The target is the staphylococcal secretory antigen SsaA.

Target sequence: MKFKKLLSRLLLATGIMFAGTFTYQNIEHTHVSHAASYNYYNRGQCTWWAYQRRAQLGKPVSNRWGNAKNWYYNAQRSGYRTGHIPRRYAVMQSTAGYYGHVAVVERVYNNGSILVSEYNYNVPLGYGTRYLSRSAARSYNYIY

Starting antibody Fv, with each chain numbered sequentially: VH: QVQLVQSGAEVKKPGASVKVSCKASGYTFTFYWIHWVRQAPGQGLEWMGEIFPLVGITNYNEKFKSRVTMTRDTSTSTVYMELSSLRSEDTAVYYCAREGNGQGFDLWGQGTTVTVSS VL: DIQMTQSPSSLSASVGDRVTITCRASQGIDDDLAWYQQKPGKAPKLLIYSASKLQTGVPSRFSGSGSGTDFTFTISSLQPEDIATYYCQQLIYIPLTFGQGTKLEIK

Computed backbone of the complex, before any changes:
């Protein structure tokens, strides 16, 4: 499977993305400037929530990063600070599973545990939260 | 018209409880953490705790944890702070505040004066 | 808990003066620091967030700098309406904590 084909398929498999499937596969660089403020990720998907939450927090991410699995790489290419230490309101990104997953860090506690908000993890196509231990949190990628 | 509007002043006796309301309007209520901060007469600001209205998750300052309860009603876009076992030291102005840009409280209620006296 | 220590506790200055207030955290807080202005009888108002970013609608004479443990708030040219108490706040670790405040008066 080619990386480009894998990169685009998160949007199809993680949540029936009607707008994402035709806009994300090969036009990302030419389509972006006019639609930068619009959430092209499908509602109910983890990518939709992370985009929406970051925009609300005044910490926007791209509406064209495709599959969650590739958000860390695409954030680095876009000049974002990235790392492996959780910070408040960072995108927590996992490459686990075929398409990966993203969540938003809502809180970091003194013991290093975190609270995240997310879509489509424990609640199919819906909102949820998780508490993660310090060690679990440190196993993920973060986009600041 | 983005605002937080708090309930009116309260006078209480020691040992009683007070419940202060904070109604949000003009923004998406459920997506912003709401904080409670108090200020005793002539004193500085003291963080009491917070609530995430979407799910009702709370974090309390340990100083108040045994006496404070924060709740919300998403149908009315309102948060509540209840402080029990009141003492004269609890006399203060109580503020609700929204955490907006992720690193600051960008919207504050007008404050609610709570007076605890015998 | 992170203690936030402001200096000075009070300050008198003339209109047009440059005013500087410092805030020290008892441990590293990166740039997760805000500055507030509070006038008597009013709620606090956010001026600076993320240590150095100006809140929308706040005059450019206000600025902030620093990271880690040492932070500075500056009014480049003091105006009469800047009479207030100023607070710093860390927002990285629960419990969130404020500095004790700096009362600014006009000579």

All structures and binding outcomes here are predictions drawn from modelled interfaces, not measurements.

Trial 1. What does light I94V do in CDR-L3?

Result: The mutation is predicted to improve binding. Isoleucine rests against target R107 and hydrogen-bonds through its backbone to N110. Valine keeps the R107 contact, adds target Y109 and makes a backbone-to-backbone hydrogen bond with V108, although heavy W33 loses its packing against target E106. The shorter side chain may let the loop settle closer to this strand. The variant becomes the template.

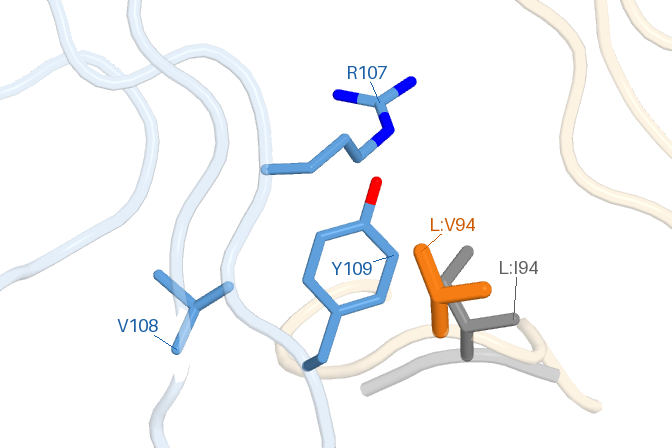
Light I94V beside target R107, V108 and Y109, with the old side chain gray, the new one orange and target residues blue. These views use one predicted model apiece and draw its polar contacts as dashes; a bond that most other predictions lack is treated as absent in the text.

Trial 2. How does heavy Q103G, in CDR-H3, fare?

Result: It comes out far behind in the prediction. The glutamine only grazes target K59 and R88, yet with glycine the model finds no reliable binding arrangement. Such faint contacts do not explain the loss; perhaps glycine makes the loop too flexible. Q103 stays.

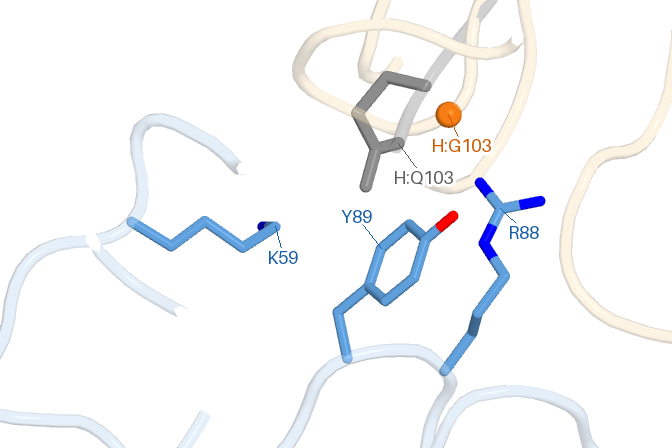
Heavy Q103G with target K59, R88 and Y89.

Trial 3. What happens with heavy E50W in CDR-H2?

Result: A large predicted loss. The glutamate lies against target R107 and forms a salt bridge with it, while the tryptophan variant cannot be placed with confidence. Removing the arginine's charge partner and inserting a bulky ring could both contribute. The template keeps E50.

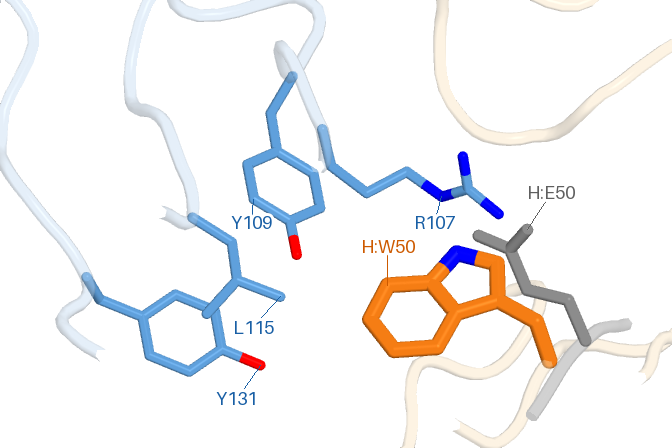
Heavy E50W among target R107, Y109, L115 and Y131.

Trial 4. What is the effect of light L91E in CDR-L3?

Result: The variant is predicted to bind far worse. Leucine hydrogen-bonds to target R88 through its backbone, and the glutamate version yields no dependable complex. An acid near an arginine sounds attractive, but a backbone contact does not mean the side chain faces that charge. Leucine may instead support the loop's packing, and it is retained.

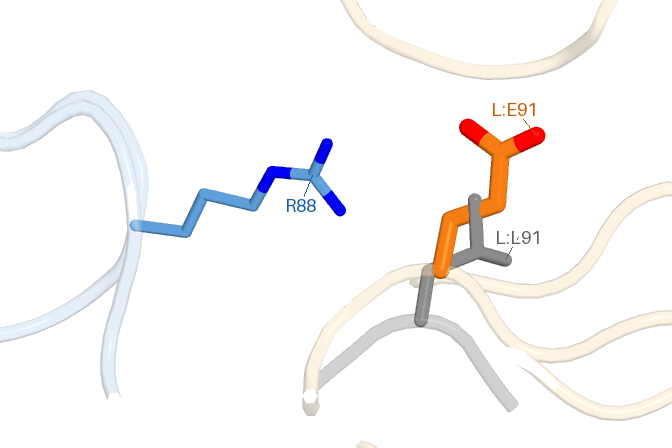
Light L91E next to target R88.

Trial 5. Where does light D30P, in CDR-L1, leave the design?

Result: It is computed to be unfavorable. Aspartate forms a salt bridge with R87 in a target loop. Proline still touches that arginine but cannot pair with its charge, and it also restricts the backbone. The lost bridge is the simplest explanation. D30 remains.

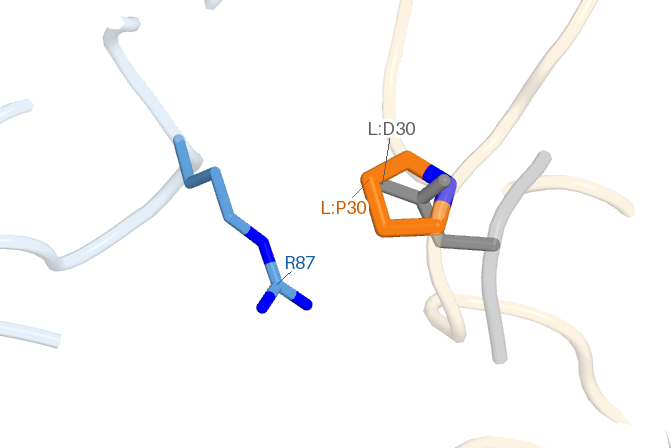
Light D30P beside target R87.

Trial 6. What follows from heavy V55S in CDR-H2?

Result: This variant comes out ahead in the prediction. Valine and serine both sit against Y127 on a target strand, so the contacts offer no clear reason. A small polar side chain may suit a partly exposed spot better than a branched hydrophobic one. S55 joins the template.

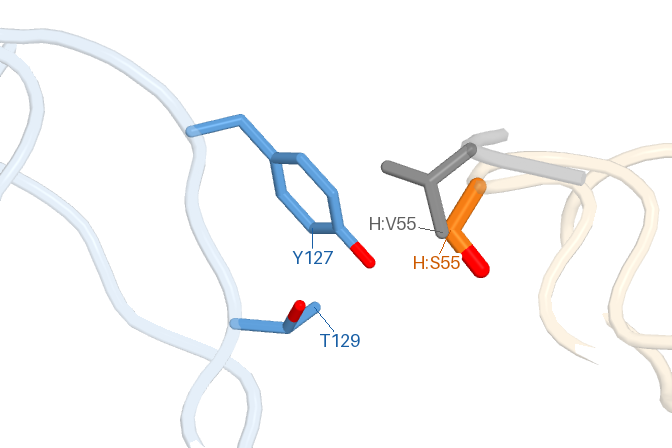
Heavy V55S with target Y127 and T129.

Trial 7. How does CDR-H3 respond to heavy Q103T?

Result: Predicted binding is essentially unchanged. In the current template, glutamine leans on target Y89, whereas threonine merely brushes R88. The glutamine's particular contacts therefore seem dispensable. Since threonine is tolerated and glycine was not, having a side chain here may matter mainly for loop shape. The template keeps Q103.

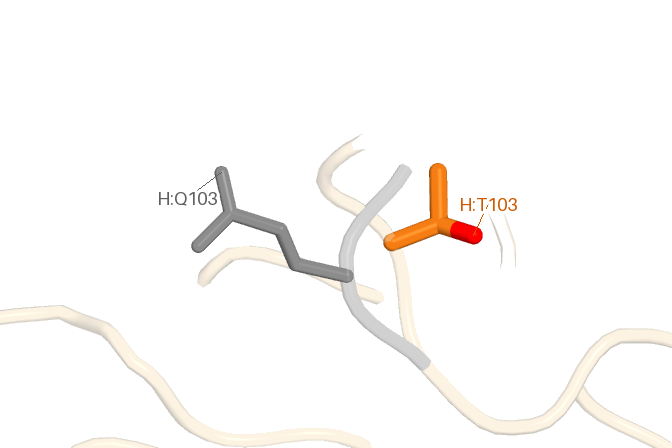
Heavy Q103T, with the old binder laid onto the new pose and no target residue close enough to draw.

Trial 8. What do heavy F31S/N101G and light I92Y do together?

Result: The combination is computed to be favorable. In CDR-H1, serine preserves phenylalanine's backbone hydrogen bond to target R53 and its contact with Q56, so this helix does not appear to need the ring. In CDR-H3, asparagine presses against target L57, which glycine hardly reaches. In CDR-L3, isoleucine only skims target R87, R88 and V108, while tyrosine settles against R87, a common pairing for an aromatic ring.

Elsewhere, heavy Y32 gains a hydrogen bond to the backbone of target Q56, and light D31 and D32 gain salt bridges to R87. No mutation can be credited individually, and all three enter the template.

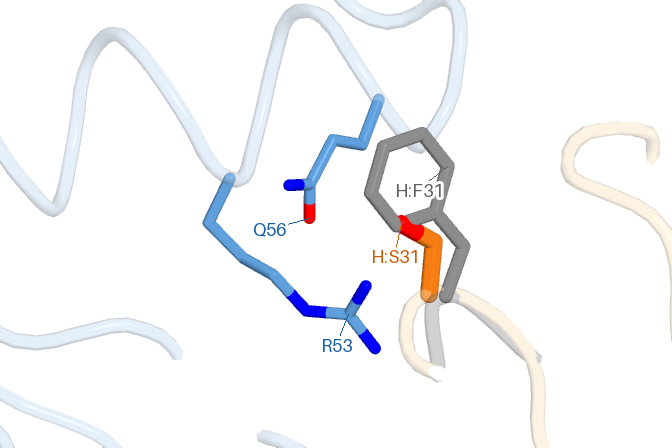
Heavy F31S beside target R53 and Q56.

Trial 9. What comes of heavy Y32H/G102Q with light Y93V?

Result: The prediction is about level with the template. In CDR-H1, histidine gives up tyrosine's hydrogen bond to the target Q56 backbone and only just reaches that residue. In CDR-H3, glycine has no lasting target contact and glutamine grazes L57. In CDR-L3, valine covers target V108, Y109 and N110, as tyrosine does.

Heavy W33 regains packing against target E106, while light D31 and D32 lose their bridges to R87. Either those bridges add little or other changes offset their loss. None of the mutations is kept.

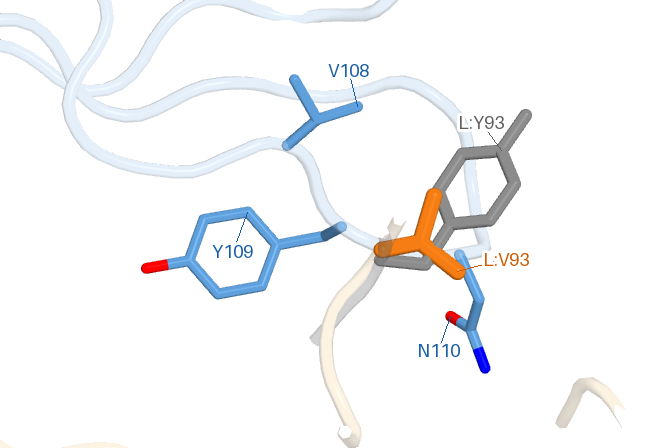
Light Y93V with target V108, Y109 and N110.

Trial 10. What does light Y93V do alone?

Result: It is computed to be neutral. Both side chains lie along target V108, Y109 and N110, which suggests that a compact hydrophobic residue serves this stretch as well as an aromatic one. Y93 stays in the template.

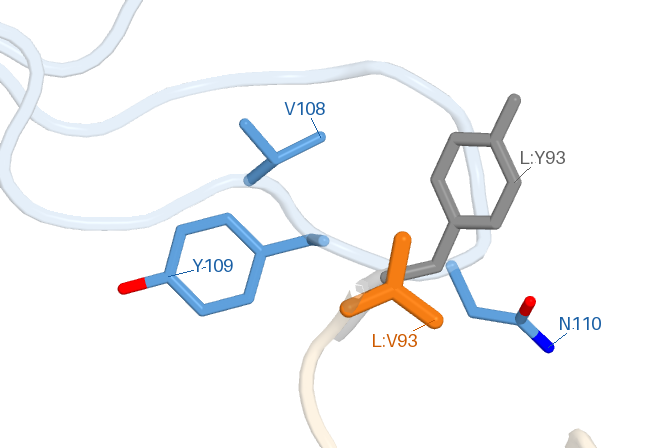
Light Y93V on its own, against target V108, Y109 and N110.

Trial 11. And heavy G102Q by itself?

Result: There is no appreciable predicted change. Neither glycine nor glutamine holds a consistent contact with the target, so this CDR-H3 position seems to have room for a longer side chain without using it. G102 is retained.

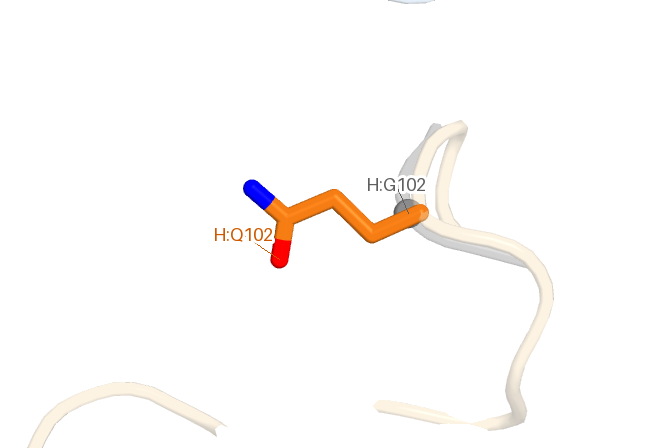
Heavy G102Q, with no target residue near enough to be shown.

Trial 12. How does heavy E99D play out in CDR-H3?

Result: The variant is predicted to bind about as well as the template. Like glutamate, aspartate forms salt bridges with target R88 and R107 and a hydrogen bond with Y89. Heavy W33 also picks up packing against target E106. The carboxylate apparently reaches its partners at either length. The template keeps E99.

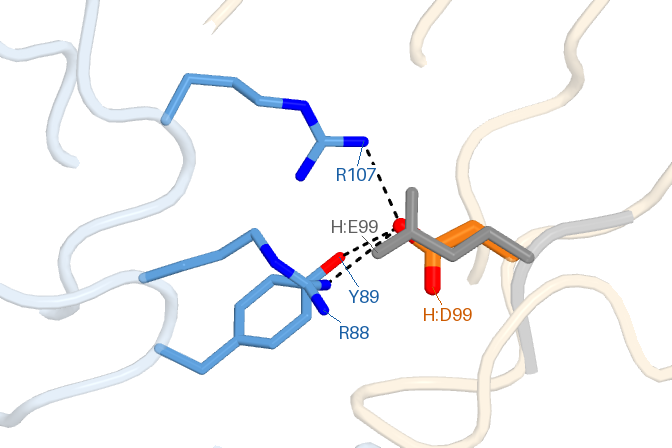
Heavy E99D among target R88, Y89 and R107.

Trial 13. What happens with heavy F52Y/I57A/E99I?

Result: The set is predicted to impair binding severely. In the template's CDR-H2, F52 rests on target R53 and I57 on L115 and T129, while E99 in CDR-H3 ties together target R88, R107 and Y89. The variant has no trustworthy modelled complex. Losing the acid is a plausible cause, but alanine also removes hydrophobic bulk and tyrosine adds a hydroxyl that needs space. Their effects cannot be separated, and all are discarded.

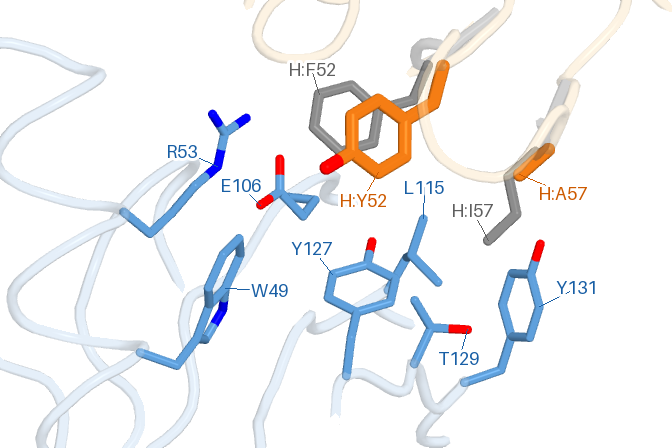
Heavy F52Y and I57A, laid onto the earlier design's pose, near target R53, E106, L115, Y127 and T129.

Trial 14. How do heavy S55N/G101Y and light Y93D fare together?

Result: They fall far behind in the prediction. Beforehand, heavy S55 touches target Y127, heavy G101 sits just within reach of L57, and light Y93 covers V108, Y109 and N110. Afterwards, the model cannot settle on how the antibody sits. Tyrosine at heavy 101 might crowd the target helix, aspartate puts a charge where tyrosine and valine both fit, and asparagine might suit heavy 55 less than serine. The cause is unresolved, and the template stands.

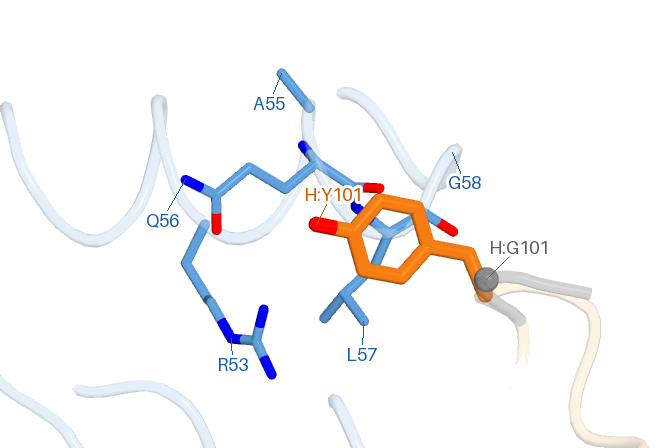
Heavy G101Y, laid onto the earlier design's pose, beside target R53, Q56 and L57.

Trial 15. What does heavy W33E do in CDR-H1?

Result: A predicted loss. Tryptophan hydrogen-bonds to target E106 and lies against R107 and L115. Glutamate still touches R107, forms salt bridges with it and R53, and hydrogen-bonds to Y89, but it leaves L115 and sits close to the like charge of E106. Heavy F52 shifts from target R53 to E106, R107 and L115. Repulsion and the missing ring probably outweigh the new bridges. W33 stays.

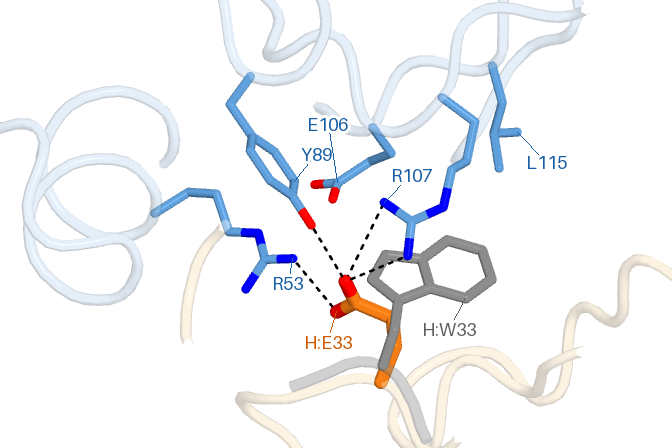
Heavy W33E among target R53, Y89, E106, R107 and L115.

The best design is the template from trial 8, carrying heavy F31S/V55S/N101G and light I92Y/I94V. It is predicted to bind far better than the starting antibody, with a confidently modelled interface.

Final sequence: VH: QVQLVQSGAEVKKPGASVKVSCKASGYTFTSYWIHWVRQAPGQGLEWMGEIFPLSGITNYNEKFKSRVTMTRDTSTSTVYMELSSLRSEDTAVYYCAREGGGQGFDLWGQGTTVTVSS VL: DIQMTQSPSSLSASVGDRVTITCRASQGIDDDLAWYQQKPGKAPKLLIYSASKLQTGVPSRFSGSGSGTDFTFTISSLQPEDIATYYCQQLYYVPLTFGQGTKLEIK

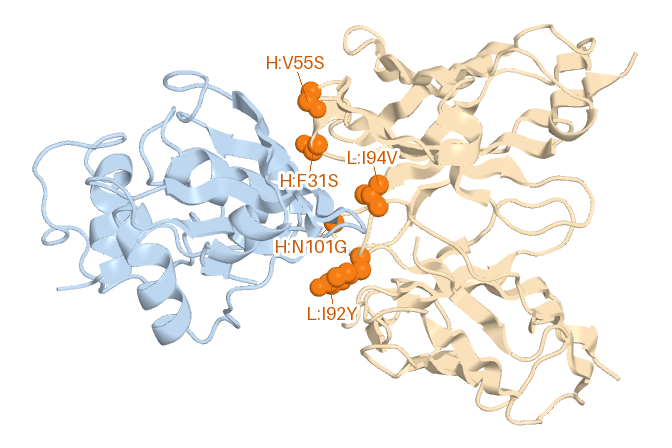
The whole final complex, with the target pale blue, the binder pale orange and side chains that differ from the start as orange spheres.

Against this target, the predictions favor acids placed where they meet its arginines: heavy E50 at R107, glutamate or aspartate at heavy 99 between R88 and R107, and light D30 at R87. Light D31 and D32 also pair with R87, though their contribution is less certain. Extra acids are not automatically helpful. Tryptophan is preferred over glutamate at heavy 33, beside target E106 and L115, and leucine over glutamate at light 91.

Along the target stretch from R107 to N110, the predictions favor valine at light 94, with its backbone hydrogen bonds, and accept tyrosine or valine at light 93. Serine is preferred to valine at heavy 55, against target Y127. Heavy S31 and G101 by the target helix and light Y92 on R87 are supported only as a group. Heavy F52 and I57 add packing in the best design but were never changed alone.

The predictions argue against replacing the arginine-facing acids with uncharged residues, bringing negative charge close to target E106, or putting glycine at heavy 103, where glutamine and threonine both serve.